Designing a minibinder against TsaE

The target is the bacterial tRNA threonylcarbamoyladenosine biosynthesis protein TsaE.

Target sequence: MMTLELHAQGDQAMERLGAAIGEALNWRGSVWLEGDLGAGKTTLSRGLIRAAGHAGAVKSPTFTLVEPYELEQRSIYHFDLYRLADPEELEFLGIRDYFSDNSLCLIEWPAKGQGMLPQPDLIISITVDGDGRRLQIEGHGERGLAAGHRLHSTRGEATP

Starting binder sequence: SRLRRLLERLGLSPEQARDAERLYRAVQAFAAGDDAEFERLVDQVNPAIREEVRAHLYRRRRLIRNPRHNPIIFYQVLQFVRQ

Here is the predicted structure of the unmutated complex.
């Protein structure tokens, strides 16, 4: 496991970090997005999804649970589990099929899916820090460690 | 079946469960291009949600051509039954 702390001031910086995260993962794997309402989970996701090639609006799929983005070279699945009534709903979706392919899954409110989600490659916790945001990034497994190292080499100092 | 298990866990009324099963089949018909069966099934669900279901599926018609998305699209329209 690797940890990295990054900071973002404003929506544009958060979106740029989202883009950097997608690049660091080579557009594959899974990301848990943790943080209170309004912390910036969707802004980060928007930056990533737009950098993947999506030109339109990006909103959290709070009502619909998941929004697929089938793009020319890749697939992104954006989940918001806030309204999930029962984690078994994820079993019906066959959620495991989306983690093992050439796709990237962004999961807001991952605690709601406890027991039905595989180990993520990155866990990103977003908290308020003055007028900006603090991002604590944990890299797990081979993909997560590699992504964390790529982020560290281009974004800033990792604090052990 | 997986659908029946999901519906039981969600606590749907018998009428909601019937509508959910109809919509499950309607998504499959829409994805297969069977417009007559799609419309027949949608006309059998609660009138209050019919136009929302149609609009949702037509807006996502490109995605539904890939059968791997059928569970996602069904789950999205299921939320209209639950509201």
């Amino acid at each position: 496991m690797m940890t990295l702390e990054l900071h973002a001031q404003g929506d544009q910086a958060m979106e740029r970090l989202g883009a950097a995260i997608g690049e660091a993962l080579n557009w594959r794997g899974s990301v848990w997005l943790e943080g209170d309402l309004g912390a910036g989970k969707t802004t980060l996701s928007r930056g990533l999804i737009r950098a993947a090639g999506h030109a339109g609006a990006v909103k959290s799929p709070t009502f619909t649970l998941v929004e697929p983005y089938e793009l020319e070279q890749r697939s992104i699945y954006h989940f918001d589990l806030y309204r999930l009534a029962d984690p078994e709903e994820l079993e019906f979706l066959g959620i495991r099929d989306y983690f093992s392919d050439n796709s990237l899954c962004l999961i807001e409110w991952p605690a709601k899916g406890q027991g039905m989600l595989p180990q993520p490659d990155l866990i990103i916790s977003i908290t308020v820090d003055g007028d900006g945001r603090r991002l604590q990034i944990e890299g797990h497994g081979e993909r997560g460690l590699a992504a964390g190292h790529r982020l560290h080499s281009t974004r800033g100092e990792a604090t052990p | 079946s997986r659908l029946r298990r999901l519906l039981e866990r969600l606590g749907l009324s018998p009428e909601q469960a019937r509508d959910a099963e109809r919509l499950y089949r309607a998504v499959q018909a829409f994805a297969a291009g069977d417009d007559a069966e799609f419309e027949r099934l949608v006309d059998q669900v609660n009138p209050a949600i019919r136009e929302e279901v149609r609009a949702h599926l037509y807006r996502r018609r490109r995605l539904i051509r890939n059968p791997r998305h059928n569970p996602i699209i069904f789950y999205q329209v299921l939320q209209f039954v639950r509201q």

All structures and binding effects described here come from computation, not from experiment.

1. What does L3D, in the binder's first helix, do to binding? Predicted affinity is essentially unchanged, and the starting design remains the parent sequence. L3 rests against target F92, whereas the charged aspartate finds no lasting partner. Binder Y24 also loses touch with F92, while binder R9 gains a salt bridge to target E88. Despite its hydrophobic contact, L3 appears dispensable.

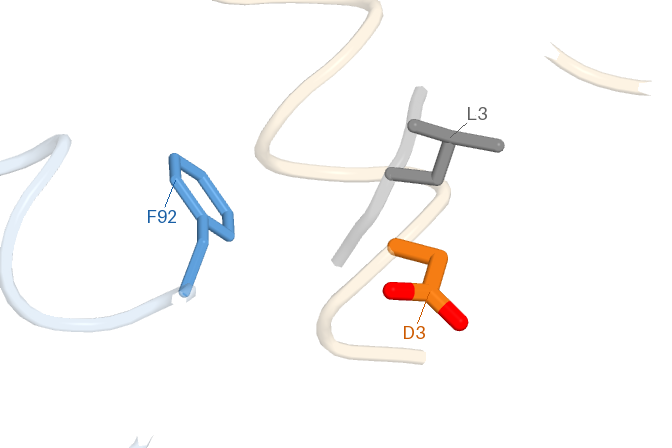
L3D beside target F92, with the old side chain in gray, the new one in orange and the target in blue. Each close-up shows one of several predicted models, with close polar atoms joined by dashes; some don't hold up in repeat predictions, and the text doesn't count them.

2. How does R62L in helix 4 fare? The mutant is neither a better nor a poorer predicted binder, and it is not kept. Neither arginine nor leucine makes steady contact with the target here, which may be why removing the charge matters so little.

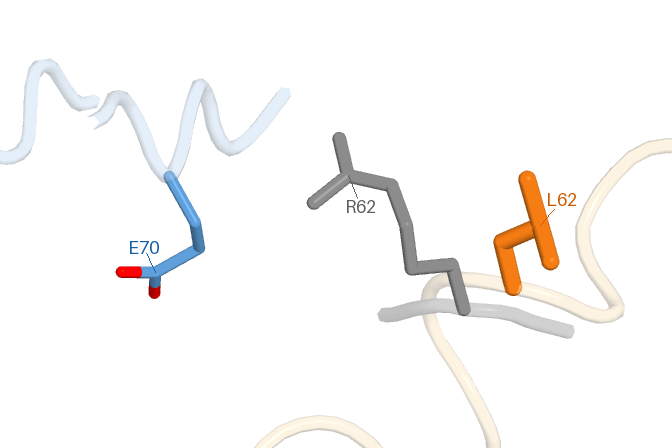
R62L, shown with target E70.

3. What happens when helix 1 takes L6F/L10M? This pair is expected to reduce affinity, so the parent sequence stands. F6 keeps the leucine's contacts with target E89 and F92 and adds target L65, while M10 leaves E89 and only grazes target F63. The binder shifts, losing hydrogen bonds from its R2 to the target E91 backbone and from its R68 backbone to target Y98. That shift may outweigh the added packing, but neither mutation can be blamed alone.

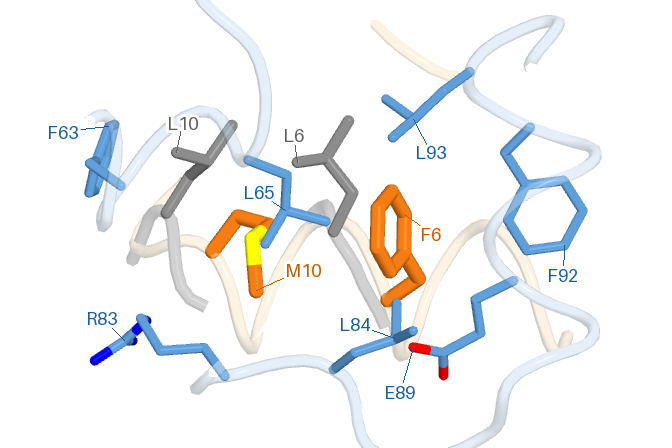
L6F/L10M near target F63, L65, E89 and F92, with the old binder laid onto the new pose.

4. Does P71F/F80D in helix 5 make a difference? Predicted binding stays about level, and the pair is set aside. F71 touches target L93 just as the proline does, and D80 gives up the phenylalanine's contact with target F63. In helix 1, R2 gains a salt bridge to target D97 while L3 loses target F92. Gains and losses may simply cancel.

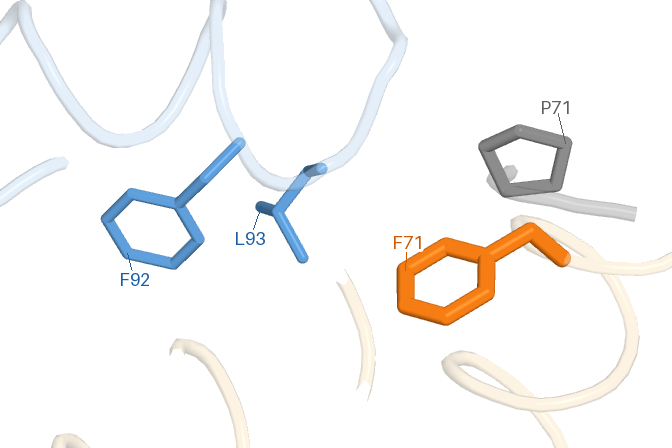
P71F, shown with target F92 and L93.

5. What is the effect of Y75M in helix 5? The mutant is a better predicted binder and becomes the parent sequence. Tyrosine lies against target L65, E89 and L93 and hydrogen bonds to E89. Methionine gives up that bond and L65 but reaches target F92, and binder R5 gains a salt bridge to target E88. A flexible, nonpolar side chain plausibly fits the hydrophobic surface of F92 and L93 better than a rigid ring does.

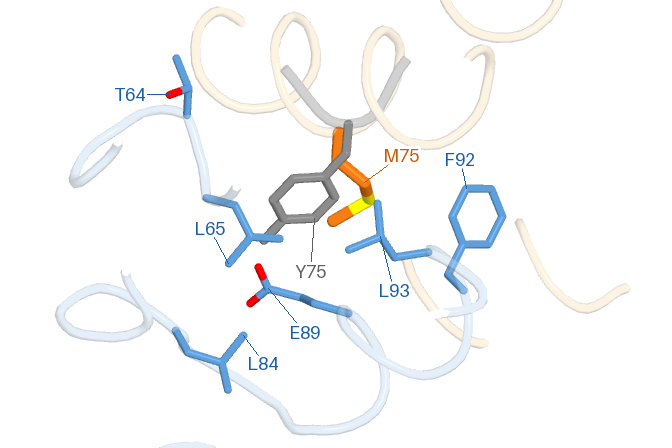
Y75M among target residues including L65, E89, F92 and L93.

6. How does helix 5 respond to P71V/I72W? The mutant is a far poorer predicted binder and is discarded. In the parent sequence, P71 touches target L93, and I72 nestles among target V66, P68, L93 and Y98. The mutant cannot be placed reliably on the target, so its contacts are unknown. Tryptophan may be too large for the isoleucine's site, though replacing the proline could also alter the local backbone.

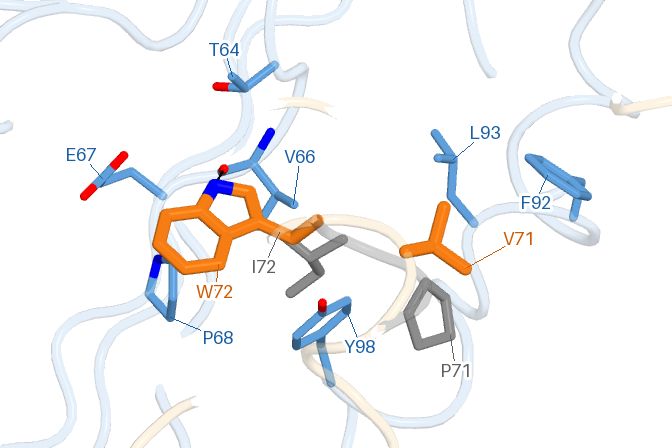
P71V/I72W with target residues including V66, P68, L93 and Y98.

7. What comes of L10Y in helix 1? Expected affinity hardly moves, so L10 stays. Tyrosine keeps the leucine's contact with target E89 and adds a hydrogen bond to it. Elsewhere, binder Q76 loses its bond to the target V66 backbone, and helix 1 loses some packing against target E88. A new hydrogen bond need not bring a net gain.

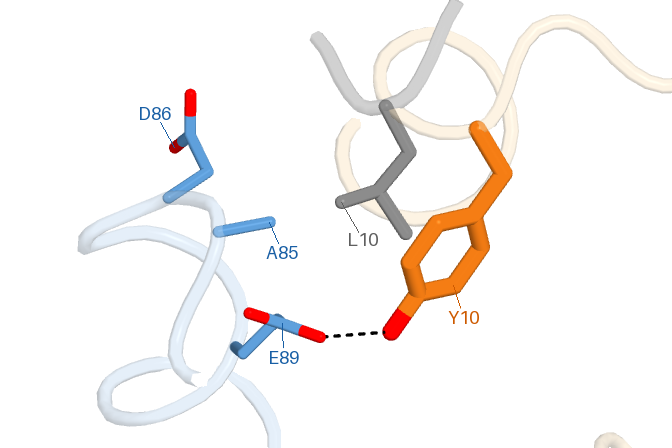
L10Y beside target A85, D86 and E89.

8. Does A17V in helix 2 change anything? It leaves predicted binding about the same and is not carried forward. Neither alanine nor the larger valine has a steady partner on the target, so the extra hydrophobic bulk presumably adds nothing to the interface.

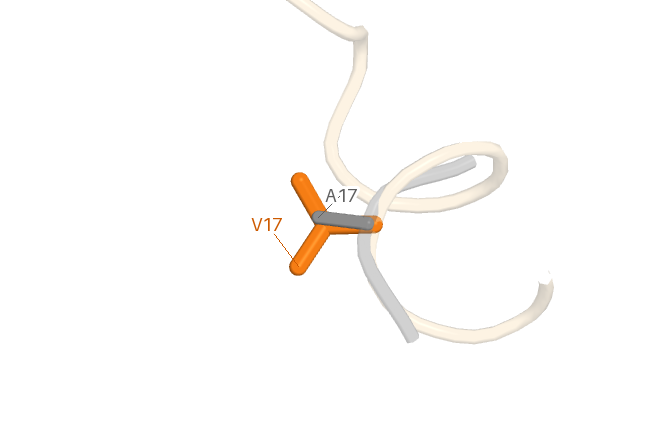
A17V, with no target residue close enough to draw.

9. What about L10K, which puts a positive charge into helix 1? The mutant is a comparable predicted binder, and the parent sequence is retained. Lysine trades the leucine's contact with target E89 for salt bridges to target D86 and E88 and contact with target F92. The binder shifts, and its R5 loses the bridge to E88. Lysine suits this acidic patch, but it seems to replace existing interactions as much as add to them.

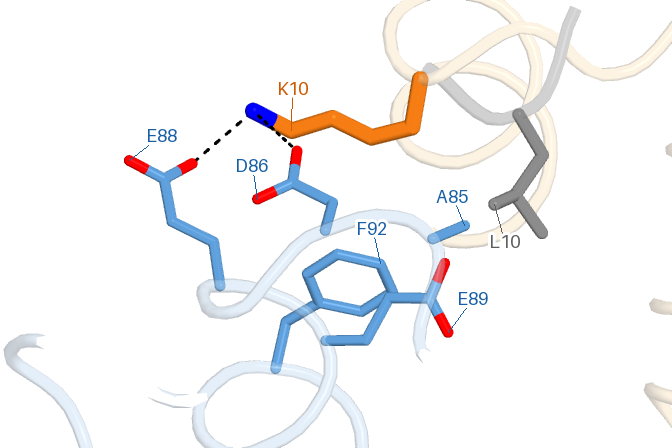
L10K with target A85, D86, E88, E89 and F92.

10. How does I72Y in helix 5 compare with the parent sequence? It is expected to reduce affinity sharply and is rejected. Tyrosine still touches target V66 and P68, and it hydrogen bonds to target E67 and the V66 backbone. However, it loses the isoleucine's contacts with target L93 and Y98, and binder Q76 loses its own bond to V66. Polar bonds apparently cannot replace a compact, branched side chain that spans this hydrophobic site.

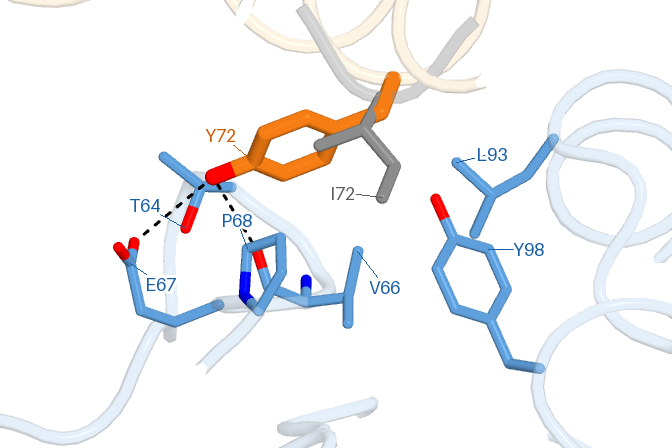
I72Y among target T64, V66, E67, P68, L93 and Y98.

11. What does Q83L do at the binder's C terminus? Predicted affinity is much the same, so Q83 remains. Glutamine has no steady contact, and leucine only brushes target F63, while binder P71 loses touch with target L93. Such a glancing contact at the end of the chain probably buries little surface.

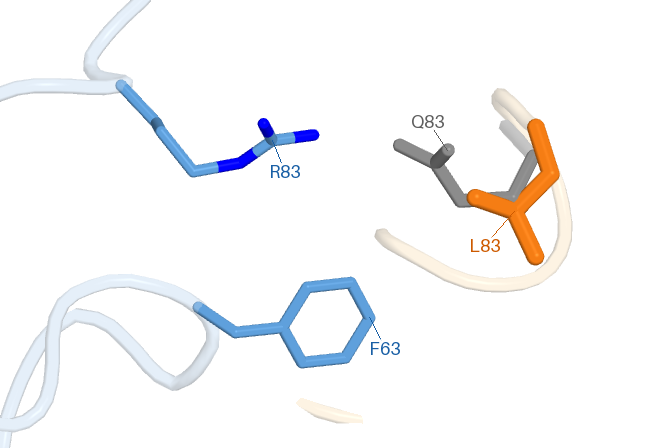
Q83L near target F63 and R83.

12. What follows from R60K/M75Y, in helices 4 and 5? The result is a poorer predicted binder, and neither mutation is kept. K60 preserves the arginine's salt bridge to target E67. Y75 regains target L65 but loses target F92, and the bridge from binder R5 to target E88 disappears. Because this reverses the exchange tested alone in mutant 5, tyrosine is the likelier cause, though lysine may contribute.

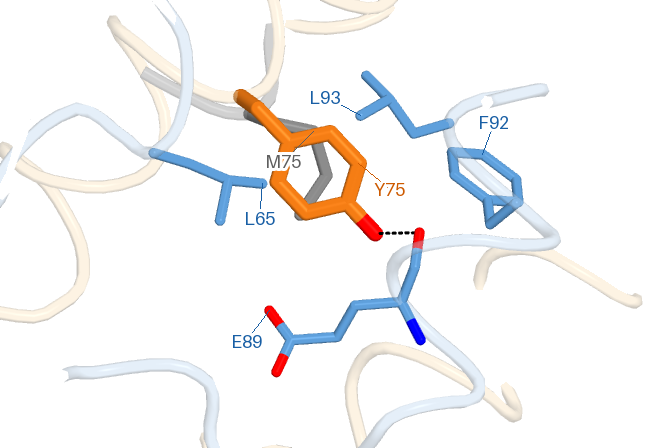
M75Y with target L65, E89, F92 and L93.

13. Does I73M in helix 5 affect binding? It is expected to enhance affinity and joins the parent sequence. Isoleucine makes no steady contact, whereas methionine just reaches target P68, which binder L63 stops touching. Binder R68 gains a hydrogen bond to the target D97 backbone, and binder Q83 meets target F63. The methionine's own contact is too light to explain much, so the benefit may come from small adjustments elsewhere.

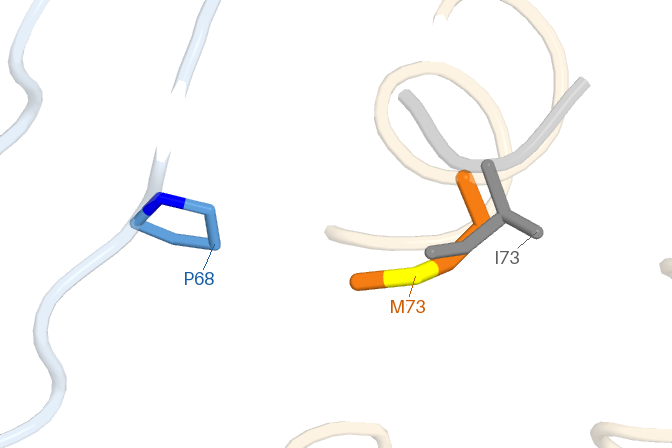
I73M beside target P68.

14. What happens with E15A in helix 2? No real change in affinity is predicted, and E15 stays. Neither side chain engages the target. Binder Q83 loses its contact with target F63 at no evident cost, which suggests that this contact matters little.

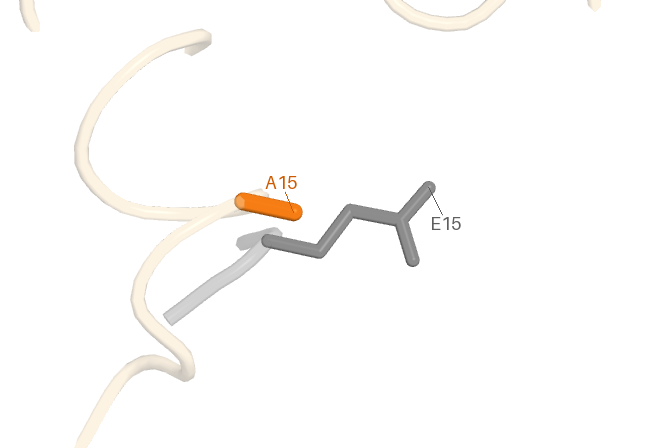
E15A, with no target residue near enough to show.

15. How does the charge reversal R68E in helix 5 play out? The mutant is a poorer predicted binder, so arginine is retained. Both residues hydrogen bond to target Y98 through their own backbone, but glutamate loses the arginine's bond to the target D97 backbone. Its side chain cannot donate a hydrogen bond to a carbonyl, and its negative charge is probably unwelcome near the target's acidic residues.

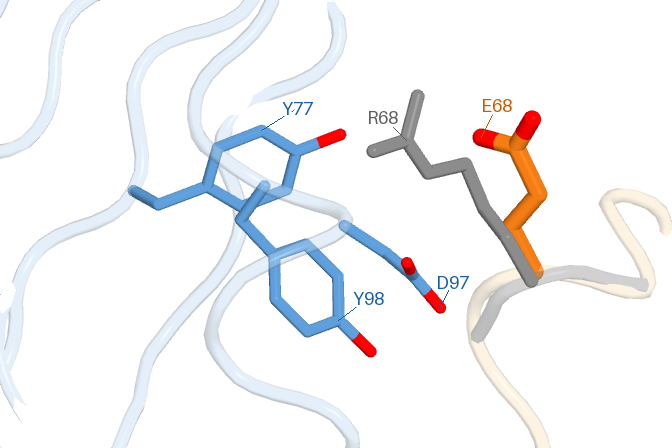
R68E with target Y77, D97 and Y98.

16. What is the result of I64T/Q76H, in helices 4 and 5? Together they are expected to enhance affinity, and both enter the parent sequence. Binder position 64 has no steady target contact before or after. H76, like the glutamine, lies against the target's own T64 and hydrogen bonds to the target V66 backbone. Binder L63 and H69 gain contact with target P68, hinting at closer seating, but the contacts do not reveal which mutation is responsible.

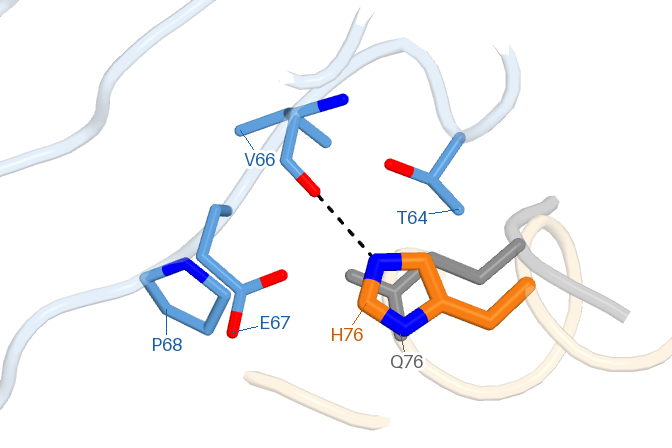
Q76H beside target T64, V66, E67 and P68.

17. What does adding a hydroxyl through F80Y do in helix 5? It is expected to reduce affinity, so F80 stays. In this parent sequence phenylalanine has no steady target contact, and tyrosine makes none either. Farther away, packing is lost between binder R68 and target Y98 and between binder H69 and target P68. The contacts do not explain how the hydroxyl would cause this.

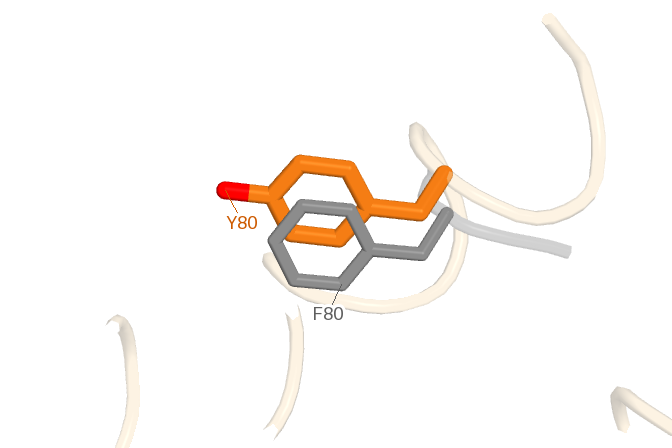
F80Y, with no target residue within drawing range.

The best design overall is mutant 16, which carries I64T/I73M/Y75M/Q76H. It is a far better predicted binder than the starting design, and its interface is modelled with confidence.

Final sequence: SRLRRLLERLGLSPEQARDAERLYRAVQAFAAGDDAEFERLVDQVNPAIREEVRAHLYRRRRLTRNPRHNPIMFMHVLQFVRQ

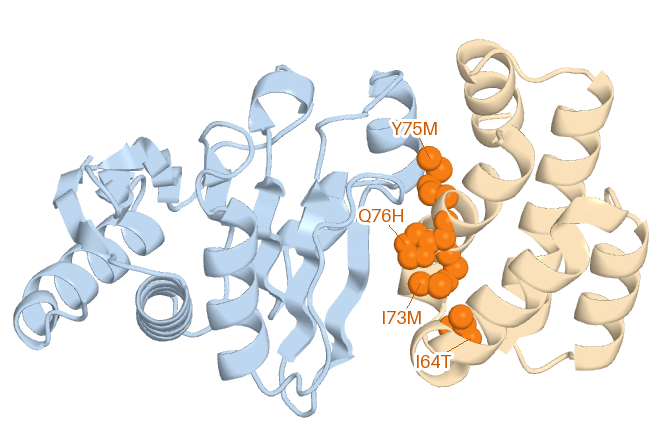
The final complex, with the target in pale blue, the binder in pale orange and the side chains that differ from the start as orange spheres.

What, then, does TsaE want from a binder? The predictions favor a hydrophobic center supplied by helix 5. Binder position 72 suits a compact, branched side chain, with isoleucine fitting among target V66, P68, Y77, L93 and Y98. Methionine is preferred to tyrosine at binder position 75, against target F92 and L93, and to isoleucine at position 73, beside target P68. Binder L3, L6, Y24 and F74 also gather around target F92, although L3 can be spared.

Around this center, the modelled interface pairs positive side chains with the target's acids. Binder R5, R9, R60, R68 and R82 meet target E88, D86, E67, D101 and E89, respectively. Arginine at binder position 68 also donates a hydrogen bond to the target backbone. So does histidine at position 76, which is favored in combination with threonine at binder position 64.

The predictions argue most strongly against a large aromatic residue at binder position 72. They also disfavor glutamate at 68, tyrosine at 75 or 80, and the L6F/L10M pair. Extra polar contacts at binder position 10 bring no predicted gain, nor do the mutations tried at 15, 17, 62 and 83. Overall, they favor a close nonpolar fit along helix 5 that leaves the surrounding salt bridges and backbone hydrogen bonds in place.